# Fitting a nanobody to a phage NinX family protein

The site on this Pseudomonas phage protein, a member of the NinX family, mixes nonpolar side chains with charged ones and exposed backbone. A nanobody has to cover the greasy parts without burying polar groups that lack a partner. All structures and outcomes here are computed, not measured.

Target sequence: MSELVNVETSSLEGRALDWAVAIVEGWTPDRPQDGQLKKNGIIVLAGHHKPDGTKRYSFSPSTSWICGGPLIDKYHFDFTFERLGLVYAYPCDEAGKQVIYIYNDDYRARYGDTHLIAMCRSLVHWKLGEVVTIPAALLEQTP

Starting nanobody: EVQLVESGGGVVQPGGSLRLSCVASRIFVVFRPMAWYRQTPGNQRDWLATIRTGGRTKYADSVKGRFTVSRDNAKNTVYLQMNSLRPEDTALYYCRDNLEDYWGQGTLVTVSS

Numbering runs sequentially along each chain, not by an antibody scheme, and every replacement is in the binder.

At the outset, binder F28, V30 and F31 in CDR1 cover a patch that includes target L4, W19, I23, P29 and T133. In CDR2, binder T53 and G54 make hydrogen bonds around the target's V131–T133 strand, and binder R56 forms a salt bridge with target E130. From CDR3, binder L99 rests on target I23, V24 and L128.

## P33->L

The modeled complex suggests that P33->L greatly loosens binding relative to the starting design. This CDR1 proline only grazes target K127 and L128, yet with leucine there is no reliable pose. Its value may lie in shaping the loop.

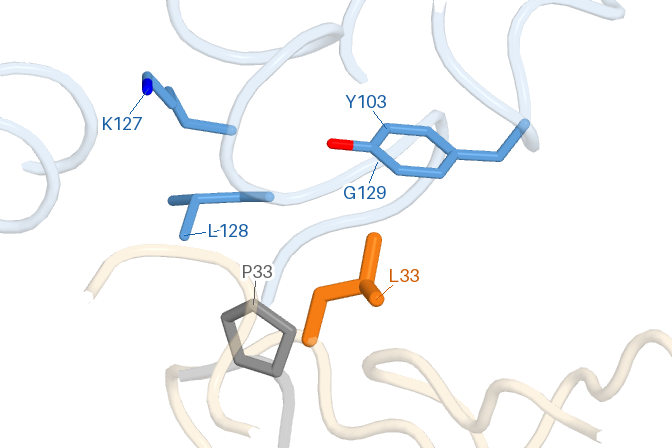
P33->L beside target K127 and L128, with the old side chain gray, the new one orange and target residues blue. Dashes in these pictures mark polar contacts in a single prediction; the text follows the consensus of the predictions, so the two can differ.

## P33->S

For P33->S, predicted binding goes sharply down. The mutant has no convincing placement on the target. Serine is small, so bulk is an unlikely explanation; I suspect the loop needs the backbone restraint of proline's ring.

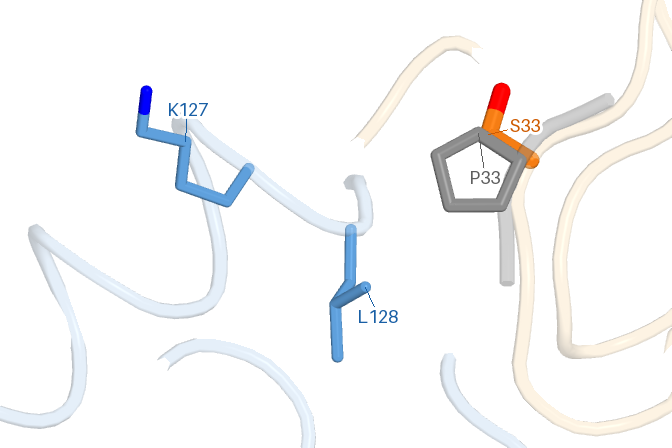
P33->S near target K127 and L128.

## F31->K

Swapped into the running best, F31->K severely impairs predicted binding. The CDR1 phenylalanine lies among target L4, W19, I23, P29 and T133, and the lysine mutant finds no dependable pose. Burying a charge in such nonpolar surroundings is probably too costly.

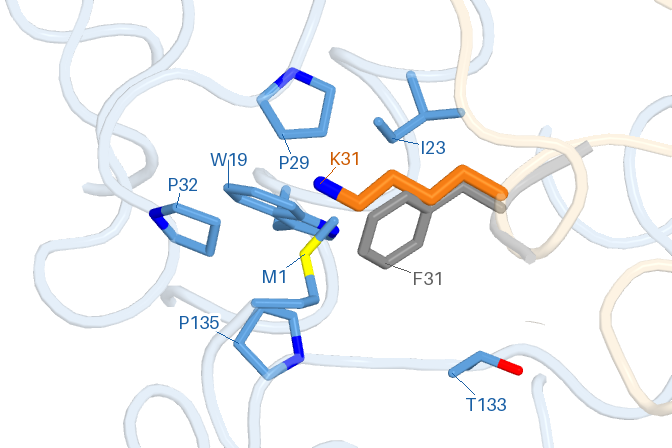
F31->K laid onto the earlier design's pose, near target W19, I23, P29 and T133.

## R52->L + E100->L

Put simply, R52->L + E100->L is predicted to make the binder stick more tightly. In CDR2, the arginine only skims target Y103 and L128–E130, whereas leucine settles against Y103, a good partner for a nonpolar side chain. In CDR3, the glutamate grazes target G26 and its replacement makes no lasting contact.

Binder P33 now packs against target L128, and binder L99 against target K127, while binder G54 loses its hydrogen bond to target T133. Neither replacement can be credited alone, and both carry forward in the new running best.

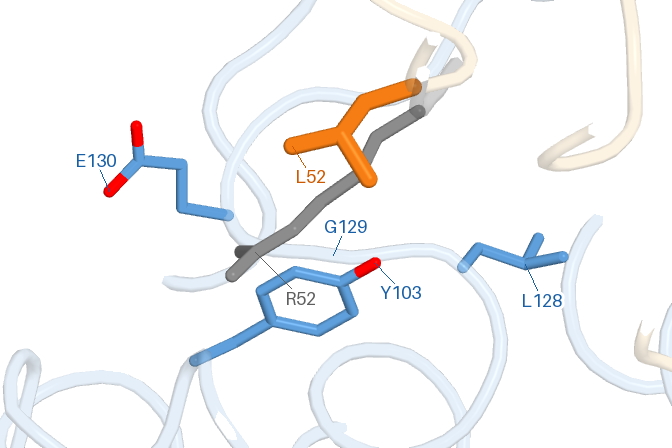
R52->L beside target Y103, L128 and E130.

## F31->N + R56->N

The model suggests that F31->N + R56->N weakens binding drastically. No trustworthy pose remains. One asparagine puts a polar amide where the binder's ring met target W19 and I23, and the other removes the charge paired with target E130. Either could be responsible.

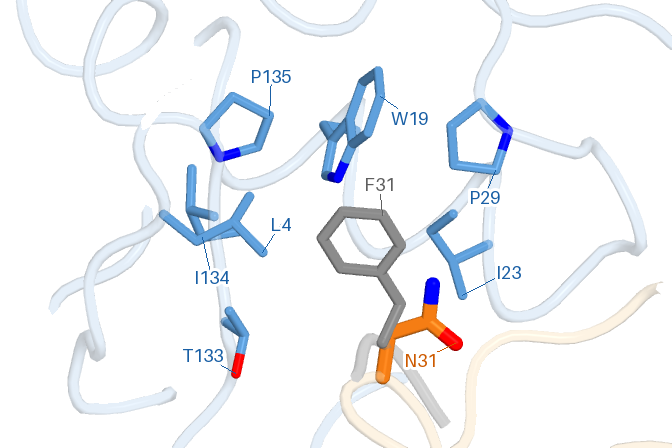
F31->N among target L4, W19, I23 and P29.

## F28->P + R56->S

With F28->P + R56->S, predicted binding falls steeply. The CDR1 phenylalanine lay along target P29–P32 and the arginine paired with target E130, but neither new residue holds a contact. Binder F31 also leaves target P32. A new backbone hydrogen bond from binder G54 to target V131 apparently cannot compensate.

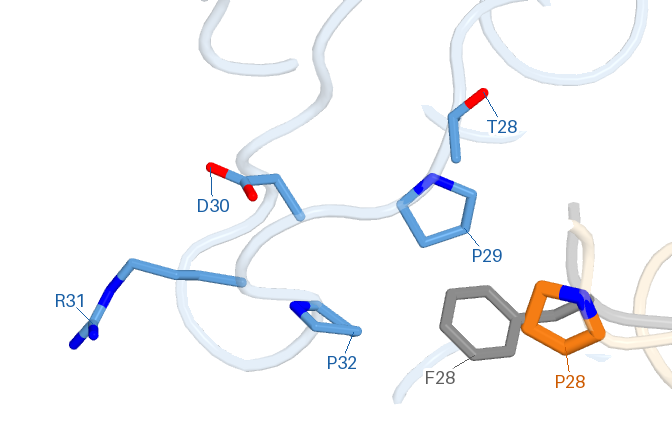
F28->P beside target T28–P32.

## G54->T

Introduced into the running best, G54->T impairs modeled binding. Threonine packs against target N6 and V131, which the CDR2 glycine scarcely reached, and binder T50 and N98 pick up target Y103. However, binder T53 loses both its packing and its hydrogen bond with target L128. The added side chain seems to displace its neighbor.

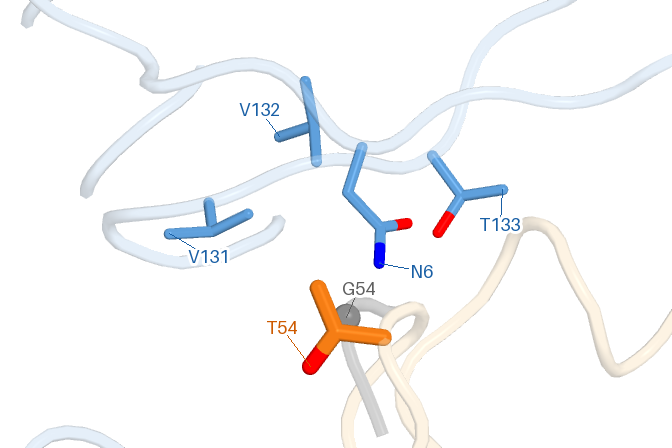
G54->T beside target N6, V131 and T133.

## I27->L + R56->Y

I27->L + R56->Y is expected to make the binder stick less tightly. The CDR1 isoleucine only brushed target T28, and leucine has no regular partner. Tyrosine trades the salt bridge with target E130 for packing on target V131. That exchange is the likelier cause, though it is not isolated.

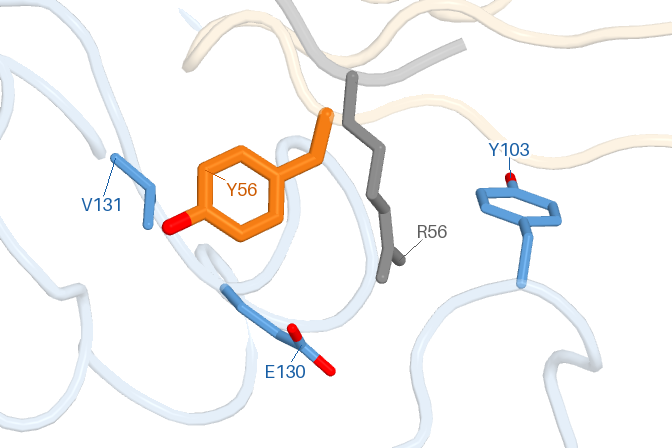
R56->Y near target Y103, E130 and V131.

## F28->E + P33->V

The modeled complex points to much looser binding for F28->E + P33->V. Glutamate hardly reaches target P29, where the ring covered P29–P32, and binder F31 loses target P32. Valine keeps proline's contact with target L128, and binder N98 gains a hydrogen bond to target Y103. Lost aromatic packing and a freer loop could both contribute.

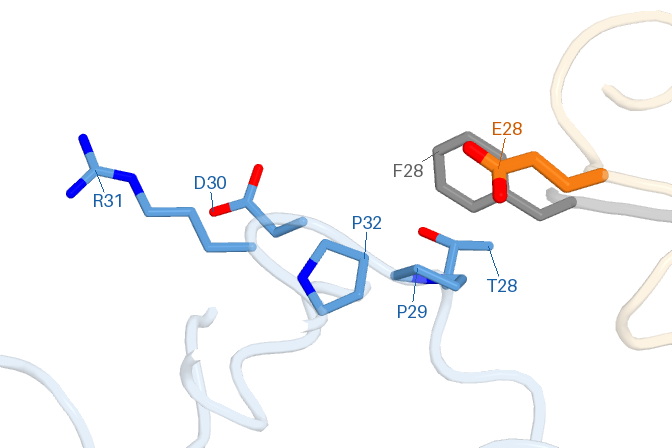
F28->E beside target T28–P32.

## V30->D + R56->Y

For V30->D + R56->Y, predicted binding heads far downward. The mutant cannot be placed with confidence. Besides losing the salt bridge to target E130, it puts a carboxylate where valine met target L4 and T133. The earlier mutant carrying this tyrosine kept a pose, which casts suspicion on the aspartate.

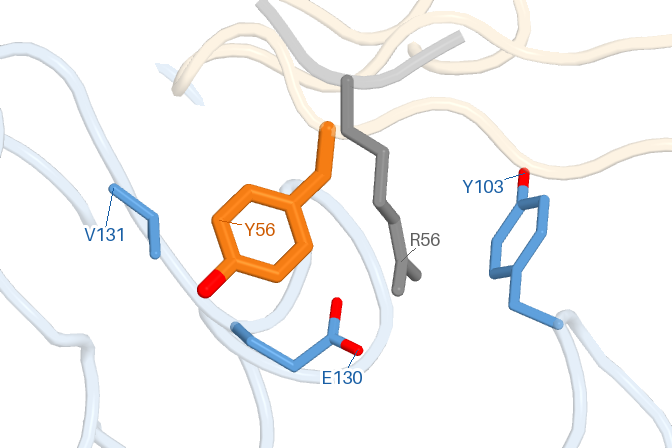
R56->Y with target Y103, E130 and V131.

## V30->S + L52->I

In the running best, V30->S + L52->I badly impairs predicted binding. No reliable pose emerges. Serine offers less nonpolar surface to target L4 and T133, while isoleucine shifts the branch point of the side chain lying on target Y103. Their effects cannot be separated.

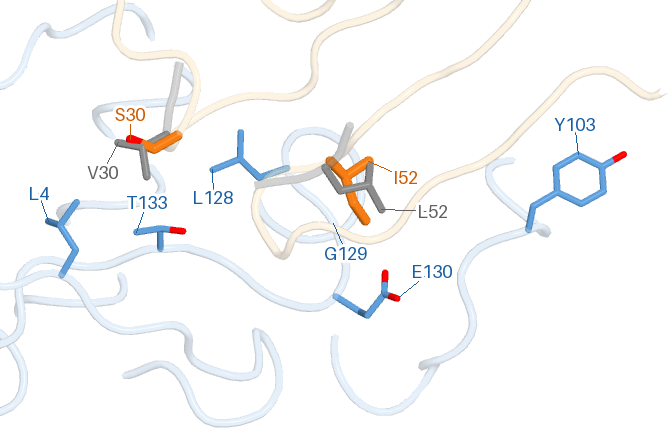
V30->S + L52->I near target L4, T133 and Y103.

## F28->Y

F28->Y is predicted to make the binder hold on less tightly. Tyrosine keeps target P29 and reaches M1, but gives up D30–P32, and binder F31 also loses target P32. The added hydroxyl may force the ring to sit differently.

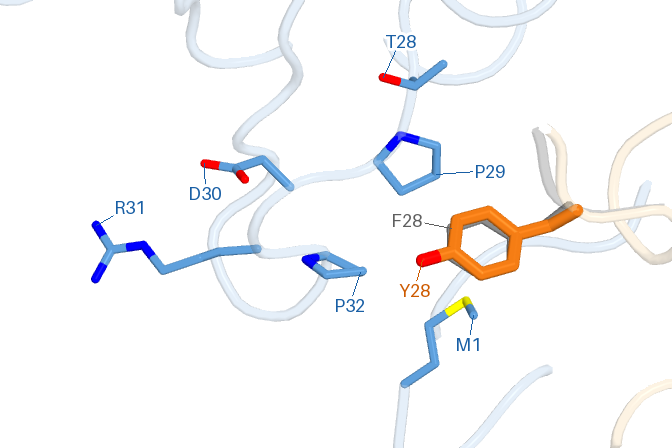
F28->Y near target M1 and P29–P32.

## F31->L

The model suggests that F31->L leaves binding about the same. Leucine retains target W19, P29, P32 and T133 while letting go of L4 and I23. Set beside lysine and asparagine, this implies that nonpolar character matters more here than aromaticity. The running best keeps phenylalanine.

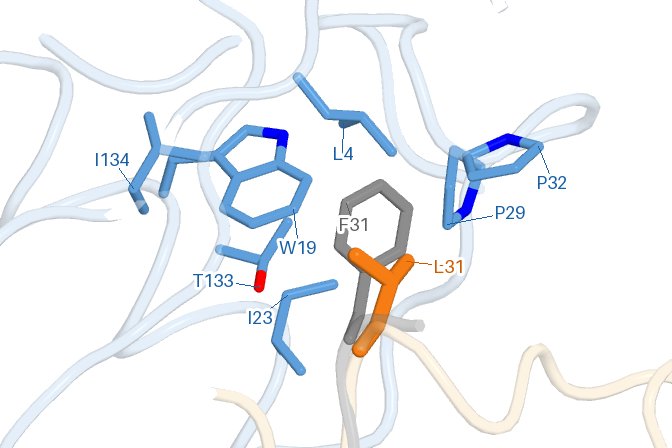
F31->L among target W19, P29, P32 and T133.

## K58->R

With K58->R, predicted binding moves neither up nor down appreciably. The CDR2 lysine just grazes target I102 and Y103, while arginine lies against Y103. That added contact brings no evident benefit, so lysine stays.

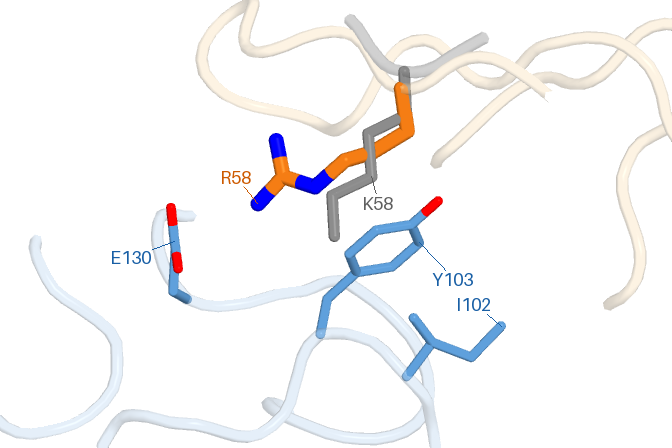
K58->R beside target I102 and Y103.

## R32->E + T50->R

Placed in the running best, R32->E + T50->R greatly impairs modeled binding. No credible pose survives. Glutamate cannot donate the hydrogen bond that the CDR1 arginine makes to the backbone of target I23. In CDR2, a long, charged side chain replaces a threonine with no regular target contact and may crowd the interface. Either could do the damage.

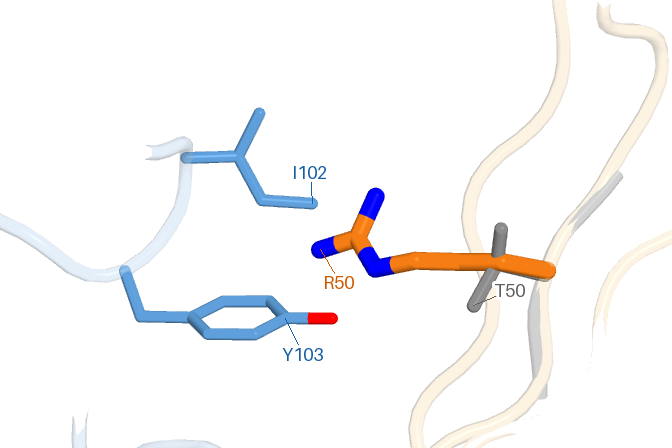
T50->R laid onto the earlier design's pose, near target I102 and Y103.

## K58->M

K58->M is predicted to make the binder stick more tightly. Methionine packs against target Y103, which lysine scarcely touched. Since arginine also reached that ring without benefit, the gain plausibly comes from covering it with an uncharged side chain. This mutant becomes the running best.

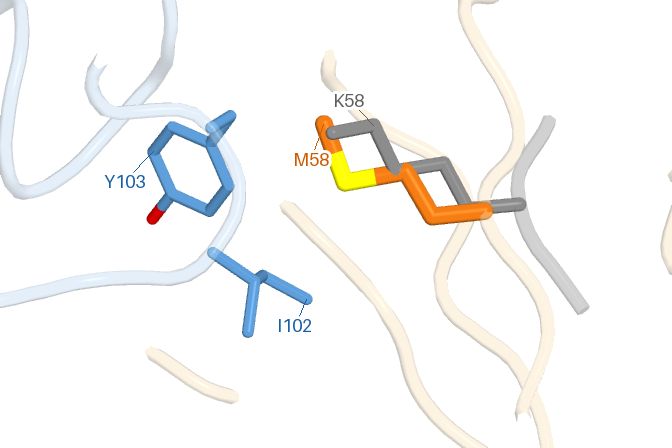
K58->M beside target I102 and Y103.

## R32->Y

The modeled complex suggests that R32->Y tightens binding. In the running best the arginine now only brushes target I23, whereas tyrosine packs against it, a natural pairing of ring and aliphatic side chain. Binder F31 gains target P135, and binder T53 gains packing on target V132 and a hydrogen bond to the backbone of T133.

In exchange, binder F28 loses target D30 and R31, and binder F31 loses target P32. The benefit may therefore come partly from a reseating of the interface. The tyrosine carries forward.

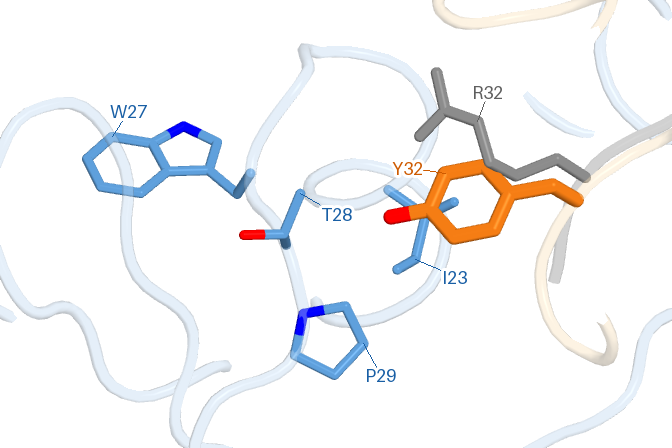
R32->Y near target I23, W27 and P29.

## P33->W

For P33->W, predicted binding drops sharply. Proline rested on target L128, and the tryptophan mutant has no dependable pose. The indole may be too large, but every replacement tried here also lacks proline's backbone restraint, the simpler common explanation.

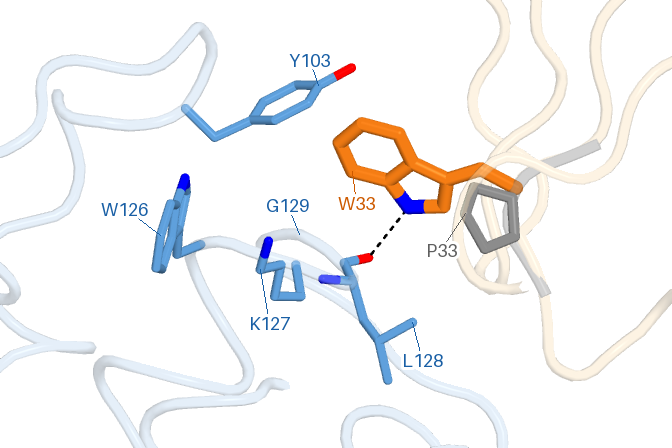
P33->W near target W126, K127 and L128.

## The resulting design

The best design overall carries R32->Y + R52->L + K58->M + E100->L. Its modeled interface is confident, and its predicted binding is far better than that of the start.

Final sequence: EVQLVESGGGVVQPGGSLRLSCVASRIFVVFYPMAWYRQTPGNQRDWLATILTGGRTMYADSVKGRFTVSRDNAKNTVYLQMNSLRPEDTALYYCRDNLLDYWGQGTLVTVSS

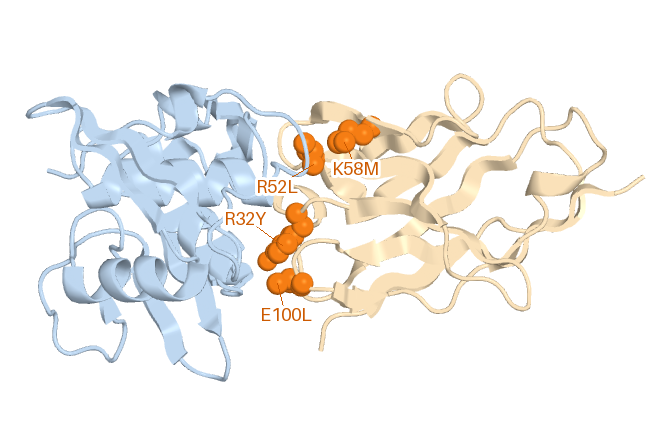
The final complex, with the target pale blue, the binder pale orange and side chains that differ from the start as orange spheres.

## What this target wants

The predictions favor a largely nonpolar CDR1. That means phenylalanine at binder 28 against target P29, valine at 30 against target L4, and phenylalanine or leucine at 31 against target W19 and P29. Tyrosine at binder 32 covers target I23, with proline preferred at 33. Binder L99 extends this packing over target I23, V24 and K127.

In CDR2, the models favor uncharged side chains around target Y103: methionine at binder 58 and, on paired evidence only, leucine at 52. Binder T53 and G54 hydrogen-bond to the target's V131–T133 strand, where glycine does better than threonine. Arginine at binder 56 looks worth keeping for target E130, although it is never replaced alone.

The predictions argue against polar or charged side chains at binder 31 and probably 30, against replacing binder F28 or P33, and against assuming that an extra contact is a gain when it costs a neighbor its own.